The target is a bacterial Lin1244/Lin1753-like N-terminal domain-containing protein: MSMINKGIPYFPTPANFFDEEIMELLEAKFGILSSYIVMRLLCKIYKEGYYISWGKEQSLIFVRKVGGGIKEEVMEKIIELLLEKEFFNKNIYEKYGVLTSEQIQKVWLEATVRRKIDFSKLPYLLEVRPGNGKQKGGTNKKDADIFKADAEVNPENEDISGQTKPNQNKLSSEEEETSNASFEIPGYAYNQTTHNVTGLLESLERHKVTDLKEKQAIMKLSDYGRKGTQIWRLFSNTTWGKIGAPGKYIIAALTNKQK

The starting design is a 91-residue minibinder: SMSLEELLEKIKEVMTKALEAKVNGEDSEEYVEELADLRVEFKEQASEEDNDISNFLLGLIVKLRSGEPIDAEEYIKKFEELVEKFKKRHS

In silico complex, binder last:
Amino acid sequence: MSMINKGIPYFPTPANFFDEEIMELLEAKFGILSSYIVMRLLCKIYKEGYYISWGKEQSLIFVRKVGGGIKEEVMEKIIELLLEKEFFNKNIYEKYGVLTSEQIQKVWLEATVRRKIDFSKLPYLLEVRPGNGKQKGGTNKKDADIFKADAEVNPENEDISGQTKPNQNKLSSEEEETSNASFEIPGYAYNQTTHNVTGLLESLERHKVTDLKEKQAIMKLSDYGRKGTQIWRLFSNTTWGKIGAPGKYIIAALTNKQK
Amino acid sequence: SMSLEELLEKIKEVMTKALEAKVNGEDSEEYVEELADLRVEFKEQASEEDNDISNFLLGLIVKLRSGEPIDAEEYIKKFEELVEKFKKRHS
């Protein structure tokens, strides 16, 4: 069951890791320990899998373990720079409070490709792009279009509704905003290759499904927006202007098909 | 063992079977496992400039195991394009 929490014992590191512009910039701004901190973060991520939850509490614990007089404020600025320079995926972090990247995930997937893993249950998975081997640290990831065939997936499904991740992200306790994302959404549903949770929530709001019990039922019946299921045809094929109770209508339609 | 070009031909054969099984609602996992083994063999023999092929295959394996619908023709076309790039790279 919890195979998604298994780490890997080794990961490749580029021979020029410390010569990369981001590492040189970090060391110039925050001292030589900053690149060591990045290596410790990578070790922590791969030890746990391919992502870690990151917020105030995790940062405090991590800084204490690192030692060396690193202050929390400096750690926060290091993370901010790593996000700004796309060493970690900024969008996933802002939406879910998770540190990961396409490169980190590619390394993990490579190491685990022969394991019997239920890939439909992997959370926060980014699309694997063929890339010509030169992801210049730039943002040209969107030019790898092999996985755009199901173009209904919106890259900015990352409006902040994903606050269901670890509540301890740096946004503090007030960011425990439980509005549209307060449902108990399982981790596997955040996998962008299999699910579109954000699109489901947006569609429910667009069609004025505001009752929490109805939203929760629809979430469960649609397996939290799993792609290729009936919920998406229902949204596109229904004349909503004639529907007086859209939430009940959706529930009835999904229940009749699941018989 | 097979040459890189022989591996690419076998890879195309196996990925086509995996994609056909997936499109027909059949279990593709036996083919996906074979594809994963062939991918490792290709990666061991190939150079770093050929990682576009191994990364494409990794993405395909993940997609086949994800339960998502898949456009088999699009994947086959993209693989053929990558093989053409490979041939030009090594001609």
């Amino acid at each position: 069951m919890s195979m998604i929490n298994k780490g890997i014992p080794y990961f490749p590191t580029p021979a020029n890791f410390f010569d990369e512009e981001i590492m040189e910039l970090l060391e110039a701004k925050f001292g030589i320990l900053s690149s060591y901190i990045v290596m410790r973060l990578l070790c922590k991520i791969y030890k746990e899998g391919y992502y870690i939850s990151w917020g105030k509490e995790q940062s405090l614990i991590f800084v204490r373990k690192v030692g060396g007089g690193i202050k929390e404020e400096v750690m926060e600025k290091i993370i901010e720079l790593l996000l700004e320079k796309e060493f970690f995926n900024k969008n996933i972090y802002e939406k879910y409070g998770v540190l990961t990247s396409e490169q980190i995930q590619k390394v993990w997937l490579e190491a685990t490709v022969r394991r019997k893993i239920d890939f439909s249950k992997l959370p926060y998975l980014l699309e694997v792009r063929p890339g010509n081997g030169k992801q210049k640290g730039g943002t040209n990831k969107k030019d790898a279009d092999i996985f755009k065939a199901d173009a209904e997936v919106n890259p900015e499904n990352e409006d902040i509704s994903g606050q269901t991740k670890p509540n301890q992200n740096k946004l503090s306790s007030e960011e425990e905003e439980t509005s549209n994302a307060s449902f108990e959404i399982p981790g596997y549903a955040y996998n962008q290759t299999t699910h579109n949770v954000t699109g489901l929530l947006e569609s429910l709001e667009r069609h004025k499904v505001t009752d929490l019990k109805e939203k929760q039922a629809i979430m469960k019946l649609s397996d939290y927006g799993r792609k290729g299921t009936q919920i998406w045809r229902l949204f596109s094929n229904t004349t909503w202007g004639k529907i007086g109770a859209p939430g009940k209508y959706i529930i009835a339609a999904l229940t009749n098909k699941q018989k | 063992s097979m040459s890189l070009e022989e591996l690419l031909e076998k890879i195309k054969e196996v990925m086509t079977k995996a994609l056909e099984a997936k499109v027909n609602g059949e279990d593709s996992e036996e083919y996906v496992e074979e594809l994963a083994d062939l991918r490792v063999e290709f990666k061991e023999q190939a150079s770093e400039e050929d990682n576009d092929i191994s990364n494409f295959l990794l993405g395909l394996i993940v997609k086949l195991r994800s339960g998502e619908p898949i456009d088999a023709e699009e994947y086959i076309k993209k693989f053929e394009e990558l093989v053409e790039k490979f041939k030009k790279r090594h001609s």

The site combines a hydrophobic patch (target Leu109, Val113 and Phe119) with charged neighbours (Glu110, Arg114 and Lys116) and loops carrying Pro130 and Lys227. Binder helix 2 supplies salt bridges, while helix 3 covers the patch. All structures and binding effects here are computed, not measured. Each round mutates the parent sequence, the best binder so far.

Which direction does predicted binding move with D37E, F56N and L58I, given that Asp37 pairs with target Arg114, Phe56 rests on target Pro130, and Leu58 covers target Leu109 and Val113? Sharply downward, so the parent sequence stays. No reliable binding arrangement emerges. Disturbed hydrophobic packing is a plausible cause, but the three effects cannot be separated.

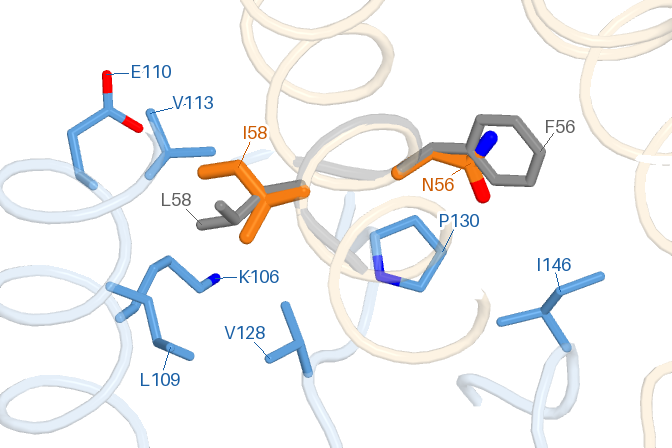
L58I and F56N on the earlier pose near target Leu109, Val113 and Pro130, with old side chains gray, new ones orange and target residues blue. The close-ups each come from a single predicted structure, whose polar contacts are dashed; a bond that most other predictions lack is treated as absent in the text.

How do E68V and P69K look for binding, in a binder loop where Glu68 lies against target Lys227 and Pro69 against target Gly228? Very promising: predicted binding improves greatly, and both enter the parent sequence. Val68 settles on target Thr194, while Lys69 only grazes Gly228. A small nonpolar side chain may suit the threonine's methyl group, though either mutation could be responsible.

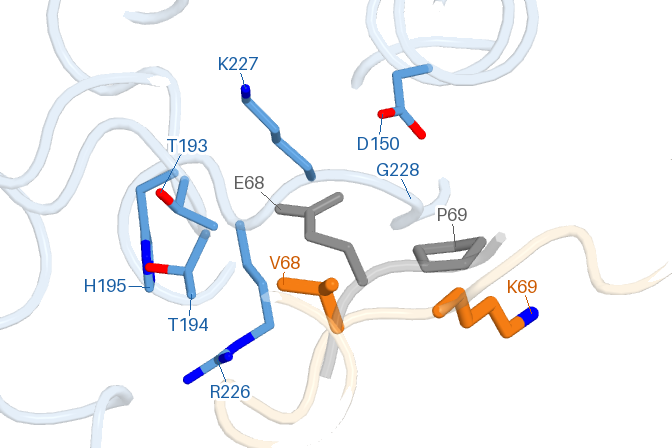
E68V and P69K beside target Thr194, Lys227 and Gly228.

Suppose someone swapped in E33I, N55S and V62I. Glu33 pairs with target Lys116, Asn55 touches target Pro130 and hydrogen-bonds to the neighbouring Gly131 backbone, and Val62 sits on target Leu109 and Phe119. Would that be an upgrade for binding? No, a large predicted downgrade, and none is kept. The binder cannot be placed with confidence, perhaps because a salt bridge, a hydrogen bond and a hydrophobic fit are altered together.

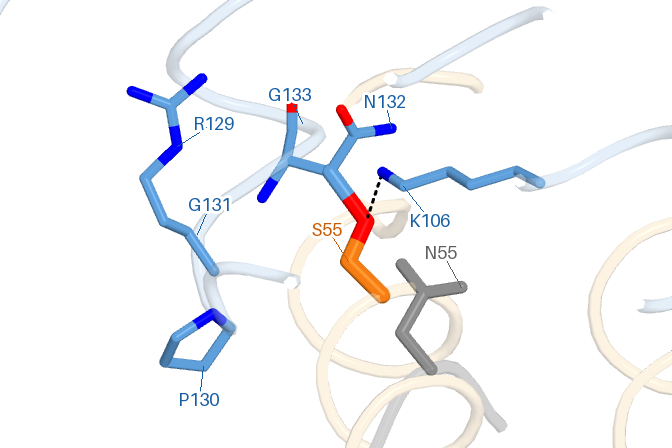
N55S near target Pro130 and Gly131.

Suppose N55Q alone were present, lengthening that helix 3 contact with target Pro130 and Gly131. Would this design become a poorer binder? Yes, a far poorer one by prediction, so Asn55 stays. Gln55 merely brushes the target, and binder Lys43 loses its salt bridge to target Glu110. Both side chains end in an amide, which points to length as the problem.

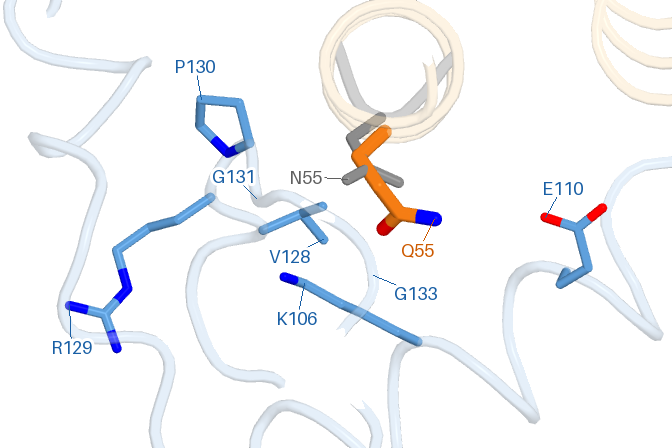
N55Q among target Lys106, Glu110, Pro130 and Gly131.

Binder Asp52 skims target Pro130, Val62 covers target Leu109 and Phe119, and Lys78 in helix 4 leans on target Ile146. Do D52E, V62A and K78G strengthen the binder's hold? No, predicted binding gets much weaker, and the set is dropped. No dependable pose results. Alanine may underfill the patch and glycine may loosen helix 4, but neither is tested alone.

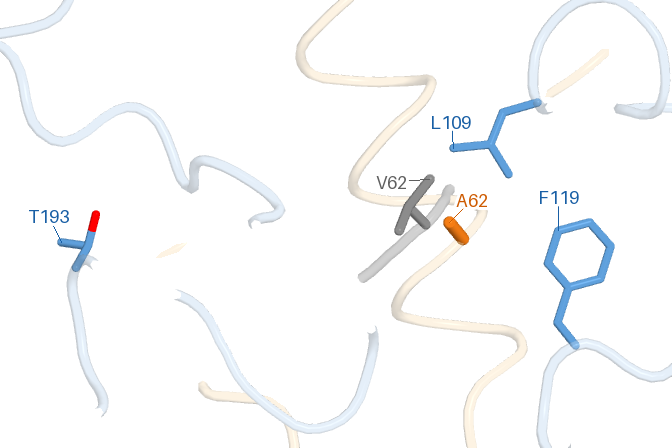
V62A near target Leu109, Phe119 and Thr193.

Which direction does binding move with L58F, R65E and E74M? Leu58 currently touches target Leu109 and Val128, Arg65 hydrogen-bonds to the target's Val113 backbone and rests on its Phe119, and Glu74 meets target Ala149. The prediction stays about flat, and the parent sequence is retained. In a different pose, Phe58 adds target Phe119 to its contacts, Glu65 only skims target Pro130, and Met74 has no lasting partner. The ring's extra packing may offset the losses.

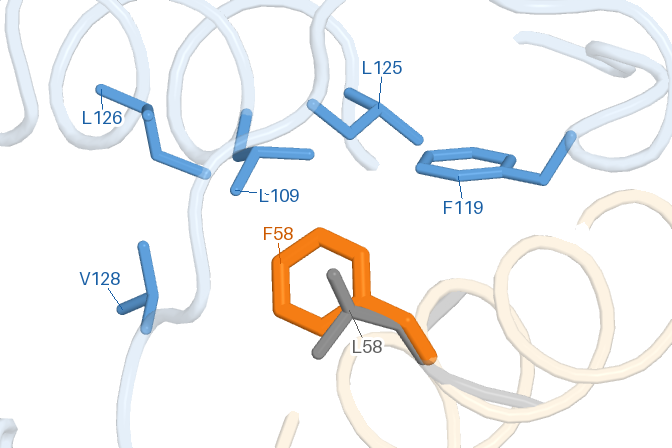
L58F near target Leu109, Phe119 and Val128, with the old binder laid onto the new pose.

How do V68H and K78L look for binding, when Val68 contacts target Thr194 and Lys78 contacts target Ile146? Poor; modelled binding deteriorates, and both are discarded. His68 meets target Glu152 instead, while Leu78 still reaches Ile146. Leaving Thr194 may be costly, although removing the lysine's charge could also matter.

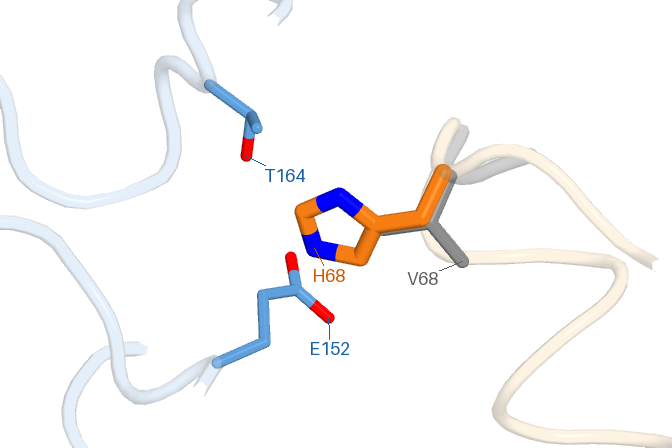
V68H near target Glu152 and Thr164, overlaid in the new pose.

Suppose someone swapped in R39H, N51D and V68F, where Arg39 pairs with target Glu110, Asn51 grazes target Pro130 and Val68 rests on target Thr194. Would that be an upgrade? No, a predicted downgrade, so the parent sequence stands. His39 trades the salt bridge for contact with target Val113, Asp51 brushes target Gly131, and Phe68 touches target Thr194 and Lys227. Binder Asn55 also switches its hydrogen bond from Gly131 to target Lys106. The added packing may not repay the lost charge pair.

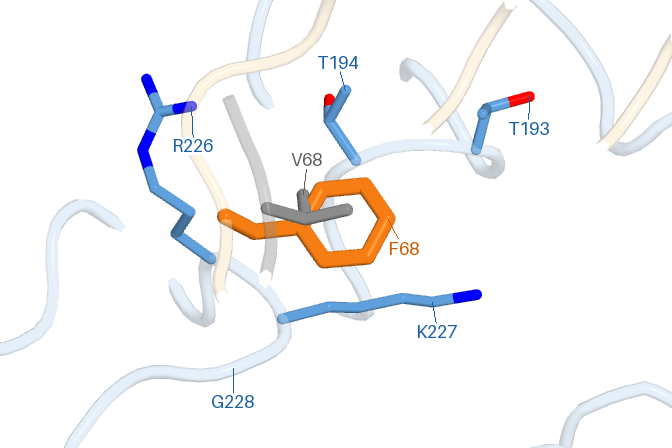
V68F beside target Thr194 and Lys227.

Suppose G59P were present, replacing a helix 3 glycine that scarcely reaches target Val128. Would the binder become poorer? Yes, much poorer in the computation, and Gly59 remains. Pro59 does contact target Val128, Pro130 and Phe147. However, proline lacks the backbone hydrogen-bond donor that a helix needs, so distortion or crowding probably outweighs those contacts.

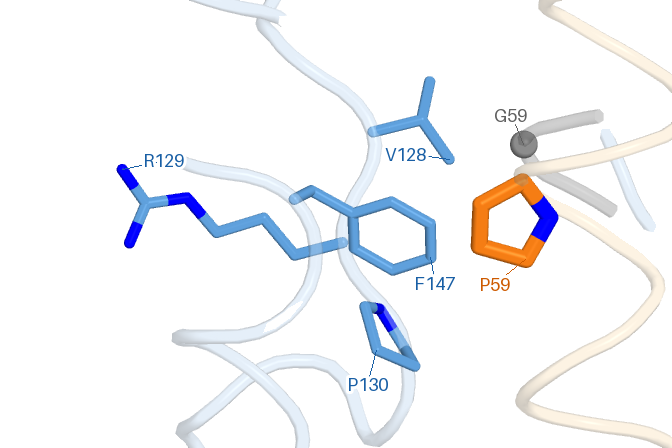
G59P among target Val128, Pro130 and Phe147.

Do D37P and K63R strengthen how the binder holds on? Asp37 pairs with target Arg114, while Lys63 bridges target Glu127 and Asp150 and touches target Thr193. No, binding is predicted to weaken, and neither is adopted. The pose shifts: Pro37 hardly reaches Arg114, and Arg63 keeps only the Glu127 bridge. Lost charge pairing is a likely cause, possibly alongside strain in helix 2.

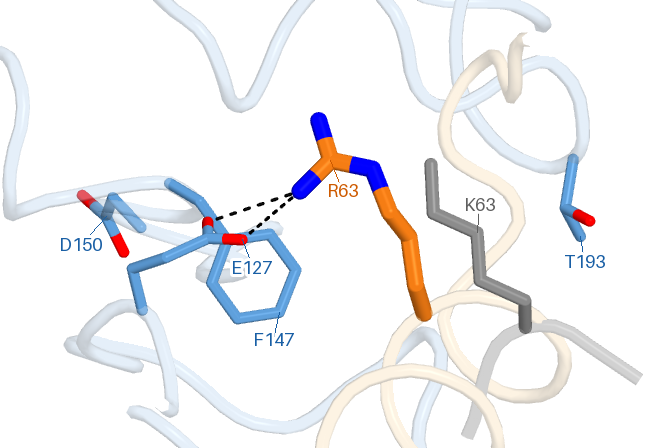
K63R near target Glu127, Asp150 and Thr193.

Which direction does expected binding move with D52F and L58I, where Asp52 lightly touches target Pro130 and Leu58 lies on target Leu109 and Val128? Steeply downward, leaving the parent sequence unchanged. Phe52 still only skims Pro130. Ile58 meets target Leu109 and Glu110 but misses Val128, and binder Arg65 comes off target Phe119. Both rounds containing L58I fare badly, hinting that branching near the backbone fits poorly here, though neither isolates it.

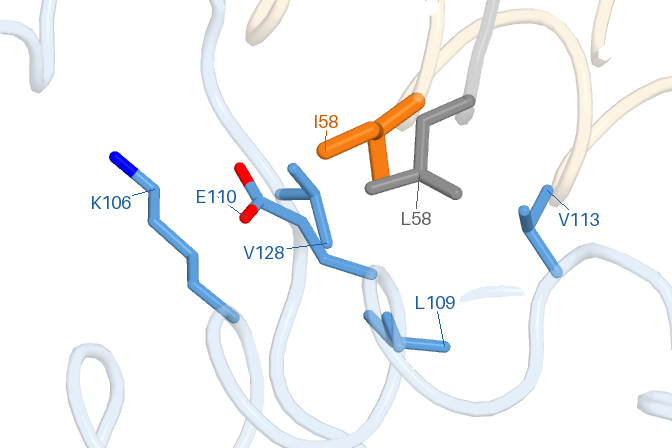
L58I among target Leu109, Glu110 and Val128.

How do A36P, G67N and K85E look for binding? Ala36 in helix 2 grazes target Val113, loop residue Gly67 grazes target Arg226, and Lys85 in helix 4 has no stable target partner. Promising: predicted binding improves, and all three join the parent sequence. Pro36 presses on Val113, Asn67 brushes target Ser120, and Glu85 stays unengaged. Elsewhere, binder Phe56 and Glu74 reach target Phe147 and Ile146 respectively, and binder Arg65 gains a hydrogen bond with target Phe119, backbone to backbone. Closer overall seating may explain the gain, with no single mutation clearly responsible.

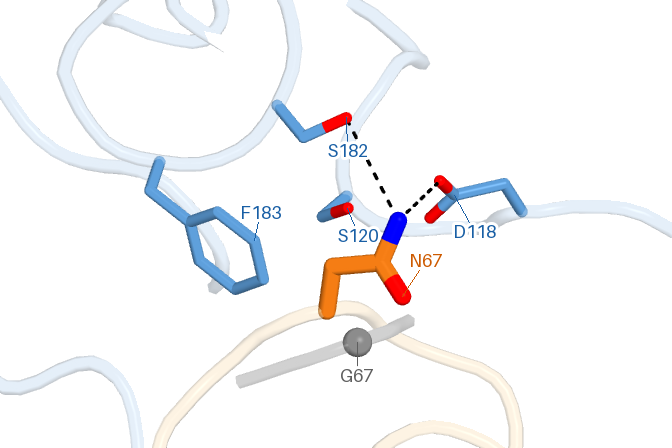
G67N near target Asp118 and Ser120, overlaid in the new pose.

Suppose someone swapped in P36L, replacing the proline now resting on target Val113. Would that be an upgrade? Yes, a predicted upgrade, and it is carried forward. Leu36 contacts both target Val113 and Arg114, and binder Glu33 gains a salt bridge to Arg114, although binder Ile61 and Glu74 lose contact with target Val113 and Ile146 respectively. Leucine probably helps by reaching farther across the surface while suiting a helix better.

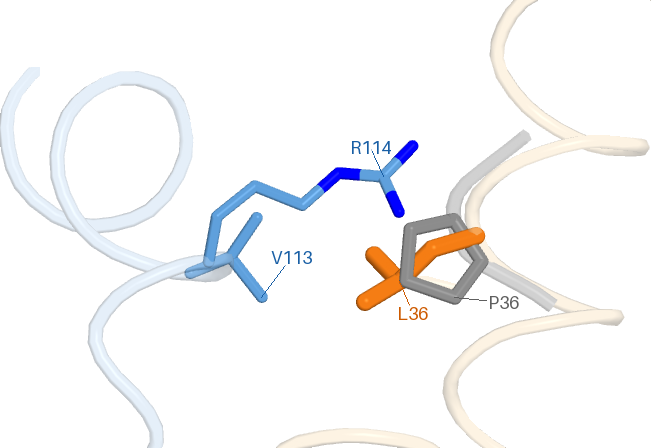
P36L beside target Val113 and Arg114, overlaid in the new pose.

Suppose V14A, E20Y and R39Y were present. Val14 and Glu20 in helix 1 make no persistent target contact, whereas Arg39 pairs with target Glu110. Would this be a poorer binder? Yes, it is predicted to be far poorer, and the mutations are left behind. Ala14 and Tyr20 remain unengaged, Tyr39 scarcely meets Glu110, and the shifted pose takes binder Leu58 off target Val128. The broken salt bridge is again a suspect, though helix 1 changes could affect the fold.

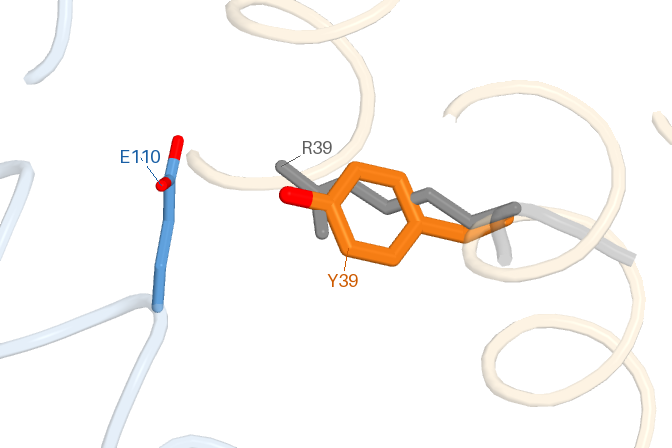
R39Y beside target Glu110, overlaid in the new pose.

Does N55D strengthen the hold, given that Asn55 now lies against target Lys106 and Pro130? No, computed binding gets weaker, so asparagine is kept. Asp55 preserves both contacts while adding a salt bridge to Lys106 and a hydrogen bond to the target's Gly131 backbone. These contacts do not explain the decline.

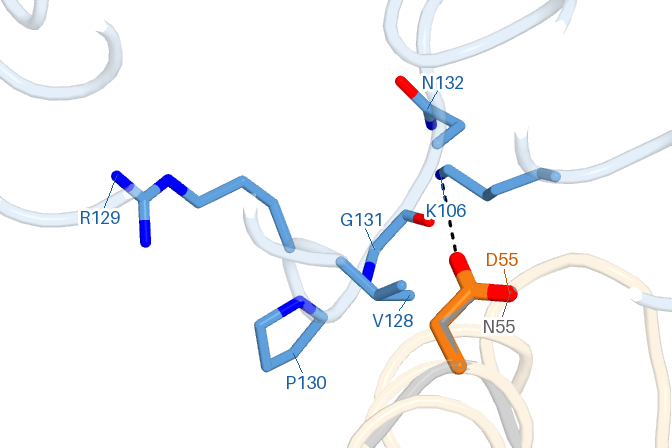
N55D near target Lys106, Pro130 and Gly131, overlaid in the new pose.

The best design, predicted to bind far better than the start, carries A36L, G67N, E68V, P69K and K85E: SMSLEELLEKIKEVMTKALEAKVNGEDSEEYVEELLDLRVEFKEQASEEDNDISNFLLGLIVKLRSNVKIDAEEYIKKFEELVEEFKKRHS

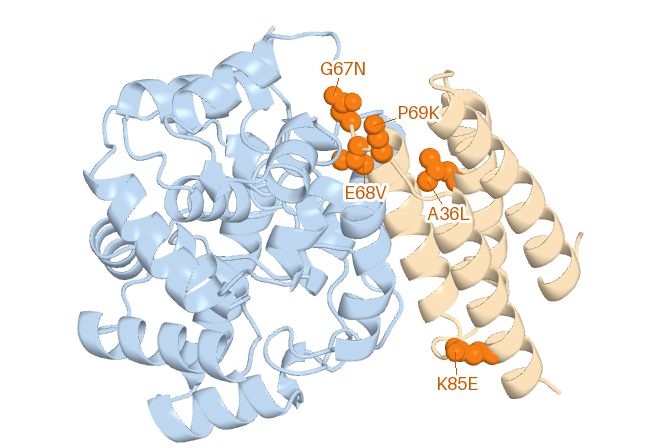
The final complex, with the target pale blue, the binder pale orange and side chains that differ from the start as orange spheres.

The predictions favor a hydrophobic centre: binder Leu36 on target Val113, Leu58 on target Leu109 and Val128, and Val62 on target Leu109 and Phe119. Around it they favor complementary charges, with binder Glu33 and Asp37 facing target Arg114, binder Arg39 and Lys43 facing target Glu110, and binder Lys63 between target Glu127 and Asp150. Binder Arg65 adds hydrogen bonds to the target backbone. Position 55 does best with asparagine's short, neutral amide, and the binder loop with Val68 and Lys69 together.

Single mutations argue against glutamine or aspartate at binder position 55 and proline at 59. Combined mutations cast doubt on isoleucine at 58, rings at 39 or 68, and replacing Val62. Extra contacts alone do not ensure better predicted binding; the clearest gain from one mutation comes from a helix-friendly hydrophobic side chain beside target Val113 and Arg114.